# Nanobody variants against a Bacillaceae HIT family hydrolase

The target was a HIT family hydrolase from Bacillaceae: MFMDDCLGCRLAHKSEPVFIIYENNLISCILDHDPFGEGHVLILPKKHAEELTDLDEESAVAVFRAAQHLSTVIKRLYKPDGITLCQKRGIFNDLNHFHLHVIPRRQRQPFAAFFAEDAVLGNEETKRRLPLTQRELASALMLIQKES

Starting nanobody (numbered sequentially, not by an antibody scheme): QVQLQESGGGLVQAGGSLRLSCAASGRTDSIYIMGWYRQAPGKEREFVATIFSTGATFYADSVKGRFTISRDNAKNTVYLQMNSLKPEDTAVYYCAARAYTGDAPNDANPYKTYWGQGTQVTVSS

Predicted complex (target, then binder):
């Protein structure tokens, strides 16, 4: 599939406006533009893949390592009550391109709202903060590498 | 705009302590990161410690456990407590702040980095 035919590929290659926080040759990490909570990140392979079983080994490792690092910096920056990793597959994947959600959770925010089409998440402040959240997460990811 | 003023540098013997201060003025509510970098003669400027507006702190490996960064939000001031100082800590220490000014409609680059003038720290053997 050509990049122009796939929105997920265009997001992964920054051919669409995105809040990129990290990228390498294999993956891009971007903020969800309609976040469930502060620090809600999507990890996309740069190679087109529709679902988990389409990922080659190198891409799968890169995705999961990014999820480890993202989970660390999200915990330090935003102190969520927990983090949920999930992947929507098939007709539930609105990009037709594999992406791993890294979702900060709060005890009093029901997760069923993540799936609700018309749910009011109360996230207007979180959406407004996206340009700042981008810089916070990008900076924290860079700094955690320097700690090693 | 943001202005940064460092203080607290000086000469200290190895094993001693110093506390650096960085007072921020101007549009301080736009600052999301403050931190310290240092530059020894003949070397590139290197990261020392940062504190995010969220309260999260990060340290270079070489100073972890010896240096502590903290922030007094009421004074818009960041501190670097430096303990167990070594001769290799000798450098000019710079305060830095990163700010987001995305409410400015004509600003093509709403992300700004501001630097202080630096304060000399010298650790003698």
């Amino acid at each position: 599939m050509f990049m122009d035919d796939c929105l997920g590929c265009r997001l992964a290659h920054k051919s669409e406006p995105v809040f990129i926080i990290y990228e390498n040759n294999l993956i891009s990490c971007i903020l969800d533009h309609d976040p469930f909570g502060e620090g809600h990140v999507l990890i996309l392979p740069k190679k087109h893949a529709e679902e988990l079983t389409d990922l080659d080994e190198e891409s799968a490792v890169a995705v999961f390592r990014a999820a480890q690092h993202l989970s660390t910096v999200i915990k330090r920056l935003y102190k969520p009550d927990g983090i949920t990793l999930c992947q929507k597959r098939g007709i539930f994947n609105d990009l037709n391109h594999f992406h791993l959600h890294v979702i900060p959770r709060r005890q009093r925010q029901p997760f069923a709202a993540f799936f609700a089409e018309d749910a009011v998440l109360g996230n207007e402040e979180t959406k407004r903060r996206l340009p700042l959240t981008q810089r916070e997460l990008a900076s924290a990811l860079m700094l955690i590498q320097k700690e090693s | 705009q943001v202005q940064l003023q460092e203080s607290g540098g000086g000469l200290v013997q190895a094993g001693g302590s110093l506390r650096l201060s960085c007072a921020a003025s101007g549009r301080t509510d736009s600052i999301y990161i403050m931190g310290w970098y240092r530059q020894a003669p003949g070397k590139e400027r290197e990261f020392v410690a940062t504190i995010f507006s969220t309260g999260a702190t990060f340290y270079a490996d070489s100073v972890k456990g010896r240096f502590t960064i903290s922030r007094d939000n009421a004074k818009n001031t960041v501190y670097l407590q430096m303990n167990s100082l070594k001769p290799e800590d000798t450098a000019v220490y710079y305060c830095a702040a990163r700010a987001y000014t995305g409410d400015a409609p004509n600003d093509a680059n709403p992300y700004k980095t501001y630097w202080g003038q630096g304060t000399q720290v010298t650790v003698s053997s």

All structures and binding effects here were predicted rather than measured, so experiments might show something different.

## CDR2 and the target helices

Trial 1 was F52Y+S53D, both in CDR2. Phe52 lay against target Leu77, Glu136, Ser139, Ala140 and Leu143, while the binder's Ser53 only grazed target Glu136. For predicted binding, the pair was highly detrimental relative to the start and was dropped. No reliable pose emerged. A hydroxyl in a largely nonpolar site or a carboxylate beside a glutamate could each have been costly.

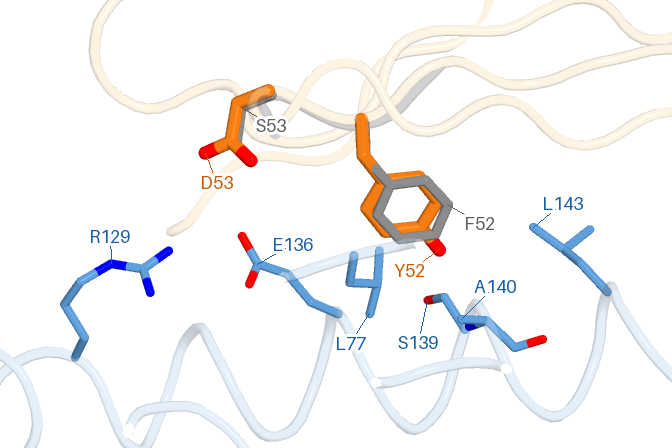
F52Y+S53D laid onto the earlier pose near target Leu77, Glu136 and Leu143, with old side chains gray, new ones orange and target residues blue. These views use one predicted model apiece and draw its polar contacts as dashes; the text goes by what most predictions agree on, which may be fewer bonds.

Trial 2 was T54I+P105Y. Thr54 in CDR2 touched target Leu77 and Tyr78 and hydrogen-bonded to the Leu77 backbone, while Pro105 in CDR3 had no consistent contact. The predicted effect on binding was roughly neutral, so the start was kept. Ile54 retained the packing without the hydrogen bond, Tyr105 found no steady partner, and the binder's Tyr100 lost contact with target Pro131. That hydrogen bond may have been dispensable, or offset by the extra nonpolar surface.

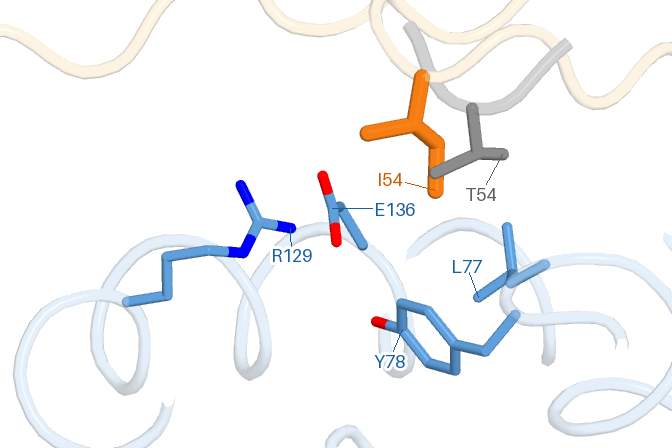
T54I with target Leu77, Tyr78, Arg129 and Glu136.

Trial 3, F52V+Y100H, changed Phe52, with its five target neighbors, and CDR3's Tyr100, which rested on target Pro131. The variant was predicted to be a far weaker binder than the start and was discarded. It could not be placed confidently. Valine probably left much of the phenyl ring's space empty, though the histidine may also have contributed.

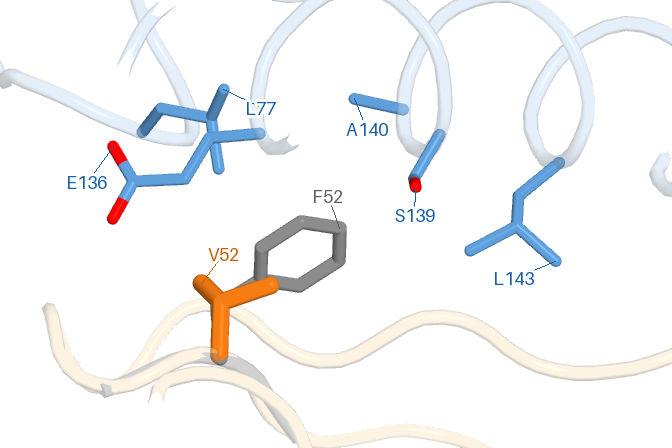
F52V laid onto the earlier pose among target Leu77, Ala140 and Leu143.

Trial 4, F52V+R98H, paired the same loss of the phenyl ring with a mutation at CDR3's Arg98, which only brushed target Ser139. Predicted affinity was far lower than for the start, which remained the best design so far. Again there was no dependable pose. F52V was the common suspect in trials 3 and 4, although neither isolated it.

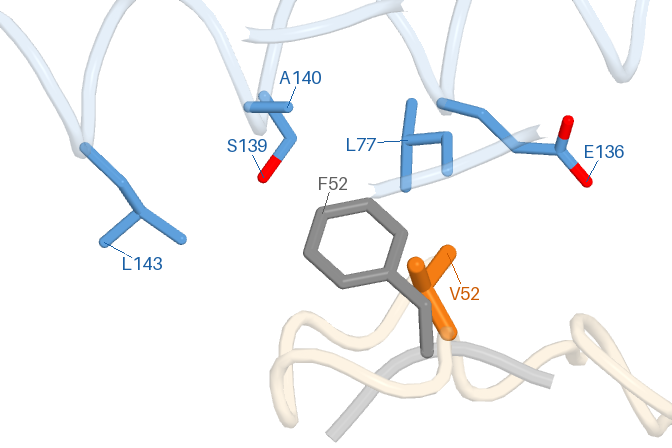
F52V with target Leu77, Glu136, Ser139 and Leu143.

Trial 5 was S53R, at the CDR2 serine that scarcely reached target Glu136. When it was introduced, predicted binding improved, and it was carried forward. Arg53 formed salt bridges with target Glu38 and Glu136 and lay against Leu132. Reaching two carboxylates with a long, positive side chain apparently outweighed the nearby like charge of target Arg129. That acidic pair would also be expected to disfavor the aspartate in trial 1.

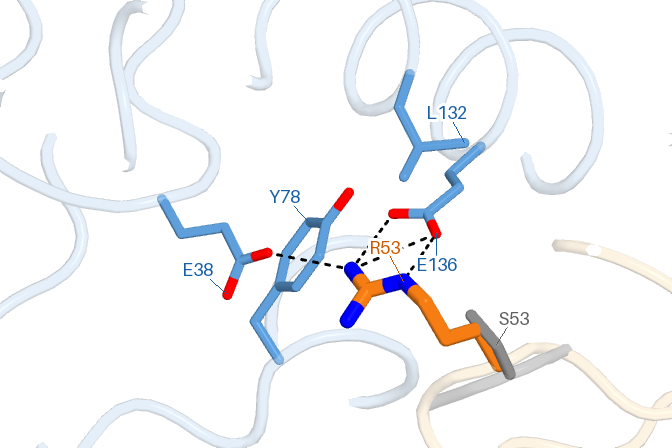
S53R with target Glu38, Tyr78, Leu132 and Glu136.

## Side chains across the three CDRs

Trial 6 was Y111R in CDR3, where Tyr111 leaned on target Arg135 and hydrogen-bonded to the backbone of target Pro131. It made for a far worse predicted binder than the S53R design and was not kept. With no trustworthy pose, repulsion between the new arginine and target Arg135 was only a plausible guess.

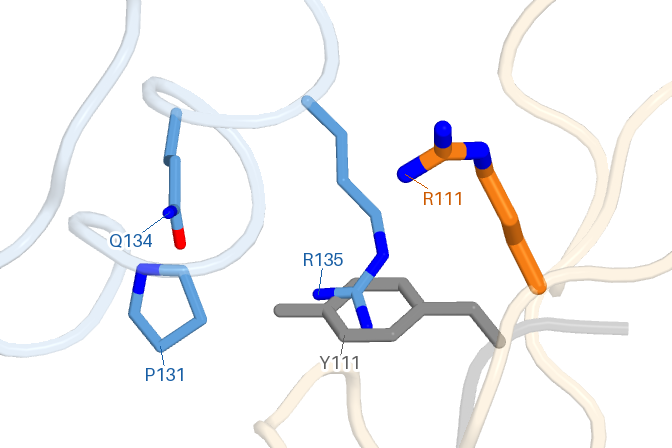
Y111R with target Pro131, Gln134 and Arg135.

Trial 7, F52G, removed the side chain that bridged target Leu77 and the helical stretch from Glu136 to Leu143. As far as predicted binding went, this was severely detrimental, and Phe52 stayed. The complex had no well-defined arrangement. Glycine presumably gave up the ring's packing and may also have loosened CDR2.

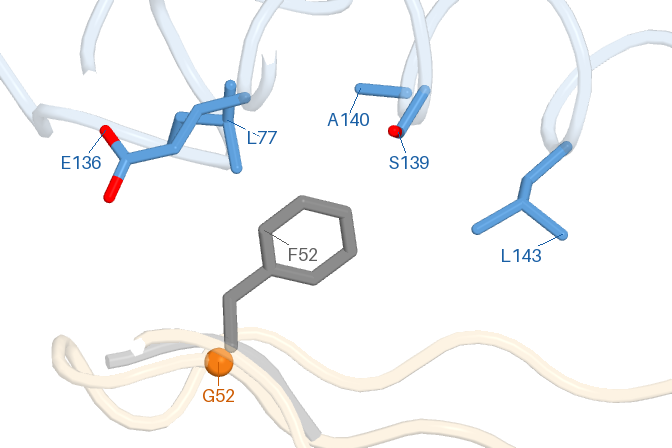
F52G laid onto the earlier pose near target Leu77, Glu136 and Leu143.

Trial 8 was I33V in CDR1, where Ile33 made only glancing contact with target Ser139. Judged against the best design so far, the effect was a large reduction in predicted binding, so it was dropped. No convincing pose was found, and so slight a contact did not explain the loss. Ile33 may have helped support the binder's own loops.

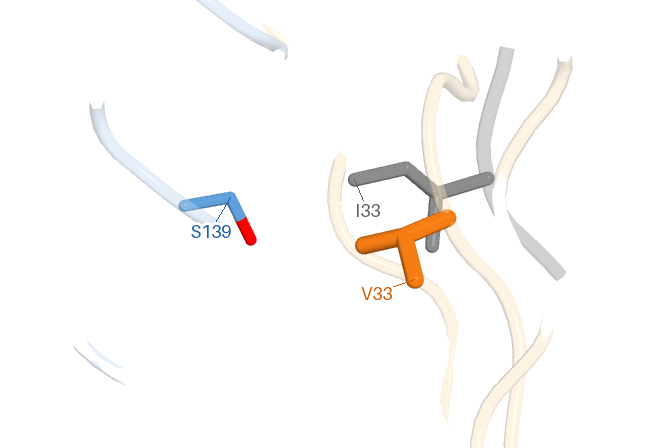
I33V beside target Ser139.

Trial 9 was F58M in CDR2. In the starting complex, Phe58 covered target Arg76, Ala140 and Leu143. The variant was a far weaker binder in the predictions and was set aside. Its placement was uncertain, but a flexible methionine probably could not replace the broad, rigid face of the ring.

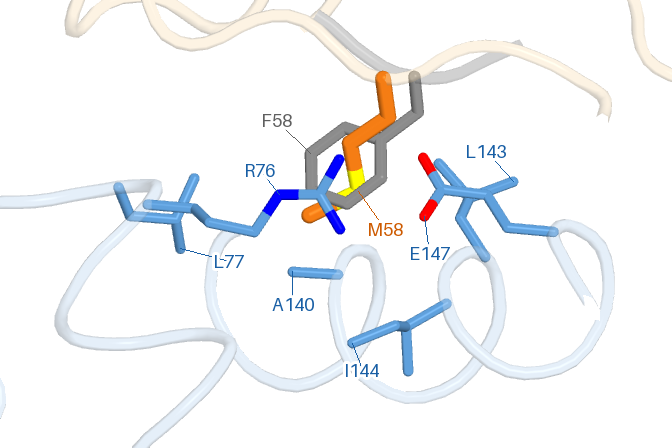
F58M with target Arg76, Ala140, Leu143 and Ile144.

Trial 10 was F52Y alone, adding a hydroxyl to the ring nestled among target Leu77, Ala140 and Leu143. Computed affinity was far lower than for the best design so far, and the mutation was rejected. No reliable pose emerged. Tyrosine was therefore harmful in the model even without S53D. Together with the valine and glycine variants, this suggested a snug site that needed filling but could not accommodate an extra polar group.

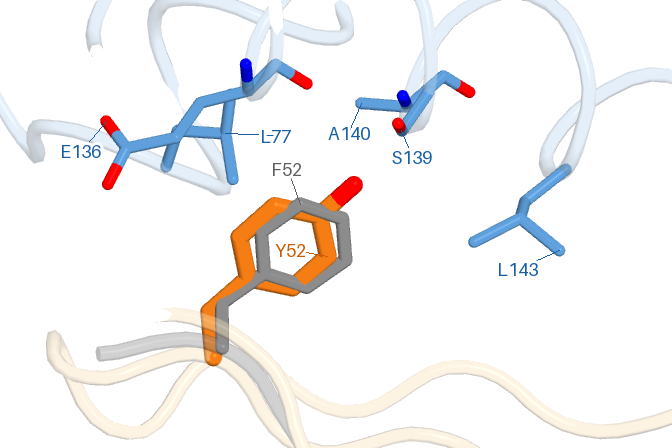
F52Y laid onto the earlier pose among target Leu77, Ser139, Ala140 and Leu143.

## CDR3 and its neighbors

Trial 11, Y111D, replaced the tyrosine that contacted target Arg135 and the Pro131 backbone. Introduced into the S53R design, it greatly improved predicted binding and was carried forward. Asp111 gave up the hydrogen bond but stayed against target Arg135 and formed a salt bridge with it. The binder's Tyr100 and Gly102 backbone also engaged that arginine, and its Pro105 met target Pro17. Meanwhile, binder Arg53 lost its bridge to target Glu38, and binder Asp61 lost contact with target Glu147. Charge complementarity was the likeliest reason for the gain, given the opposite result with arginine at this position.

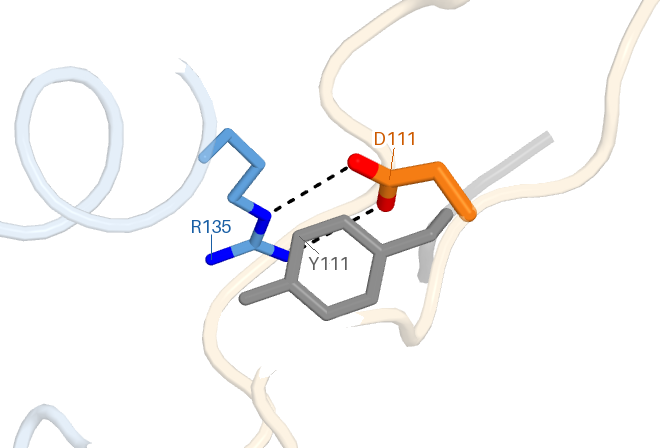
Y111D beside target Arg135, with the old binder laid onto the new pose.

Trial 12 was N106R in CDR3. Asn106 sat against target Lys14 and hydrogen-bonded to both Lys14 and Val18, using its side chain and backbone. The mutation made for a worse predicted binder than the S53R+Y111D design and was not kept. Arg106 held only a hydrogen bond to the target's Lys14 backbone. Binder Phe47, Thr50 and Gly102 also lost their respective contacts with target Lys146, Leu143 and Arg135. The short amide probably matched this target loop's backbone in a way that a long arginine could not.

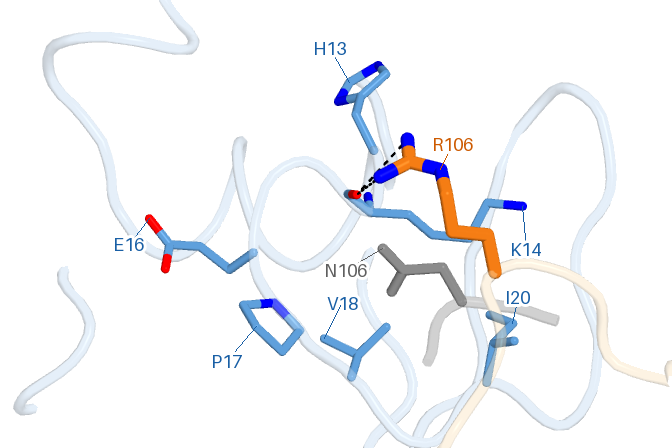
N106R with target Lys14, Glu16, Pro17 and Val18.

Trial 13 was I33M+Y100L. Ile33 lightly brushed target Ser139 and Leu143, and Tyr100 lay on target Pro131 and Arg135. For predicted binding the pair was beneficial, and both were carried forward. Met33 settled against target Ser139, while Leu100 kept the tyrosine's partners and added target Leu132. Binder Thr54 gained packing with target Leu77, and the binder's Ala104 backbone bonded to target Gln134. A closer nonpolar fit seemed likely, consistent with the poor showing of the shorter Val33, but neither mutation could be credited alone.

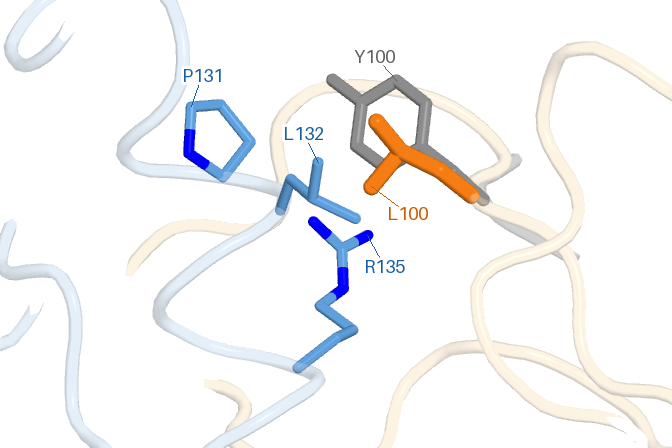
Y100L with target Pro131, Leu132 and Arg135.

## The end of CDR2 near target Glu147

Trial 14 was Y59F, at a CDR2 tyrosine whose backbone hydrogen-bonded to target Glu147. Against the best design so far, the predicted effect was about neutral, and Tyr59 stayed. Phe59 kept the bond, and binder Asp61 regained contact with the same glutamate. The hydroxyl probably mattered little because the interaction ran through the main chain.

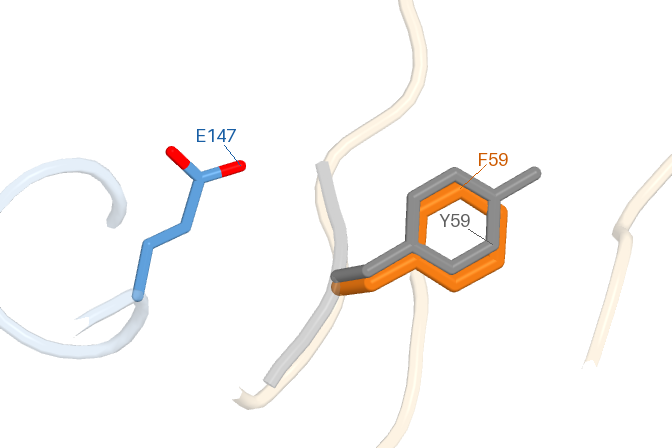
Y59F beside target Glu147.

Trial 15, Y59P+D103M, changed that same tyrosine along with CDR3's Asp103, which only skimmed target Pro131 and Arg135. The variant was predicted to bind about as well as the best design so far and was not adopted. Pro59 had no lasting target contact, while Met103 rested on target Pro131. Binder Tyr32 gained a hydrogen bond to target Ser139, and binder Pro105 reached target Phe19, but binder Phe47, Phe58 and Gly102 each lost a contact. Gains and losses may have cancelled out.

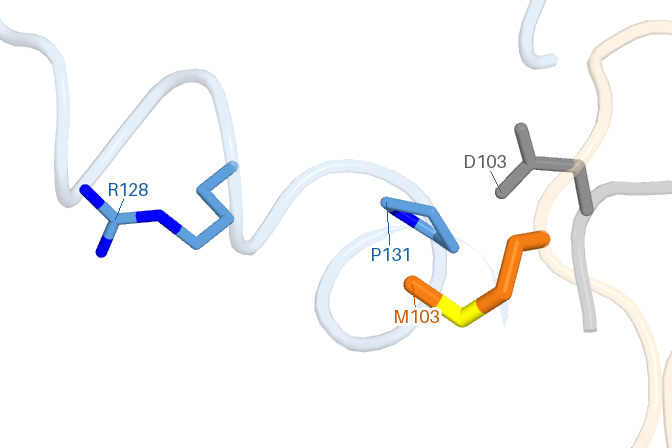
D103M with target Arg128 and Pro131.

## The interface as a whole

The best design overall came from trial 13 and carried I33M+S53R+Y100L+Y111D: QVQLQESGGGLVQAGGSLRLSCAASGRTDSIYMMGWYRQAPGKEREFVATIFRTGATFYADSVKGRFTISRDNAKNTVYLQMNSLKPEDTAVYYCAARALTGDAPNDANPDKTYWGQGTQVTVSS

It was predicted to bind far better than the start. Its interface was modelled with confidence, with binder Arg53 once again bridging to both target Glu38 and Glu136.

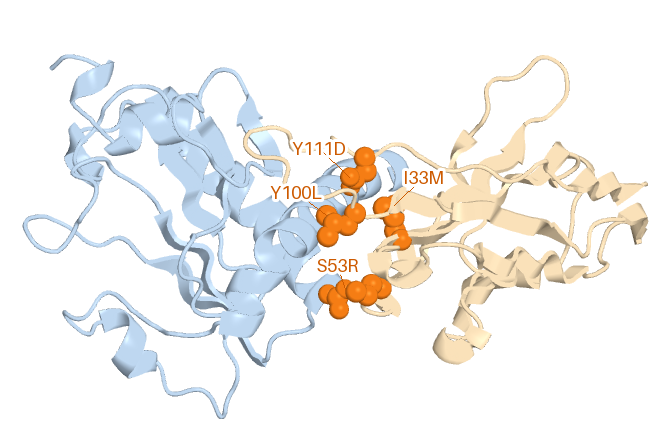
The final complex, with the target pale blue, the binder pale orange and side chains that differ from the start as orange spheres.

The predictions favored an aromatic center, with binder Phe52 and Phe58 covering the target helices around Arg76, Leu77 and Leu143. Beside it they favored matched charges: arginine at binder position 53 for the two target glutamates, and aspartate at 111 for target Arg135. Binder Asn106 suited the target backbone at Lys14 and Val18, and the nonpolar Met33 and Leu100 were favored as a pair. Binder positions 54, 59, 103 and 105 tolerated the combinations tried, without clear gain.

The changes to avoid in the binder, according to the predictions, were shrinking Phe52 or giving it a hydroxyl, trading the Phe58 ring for methionine, shortening residue 33 to valine, and putting arginine at 106 or 111.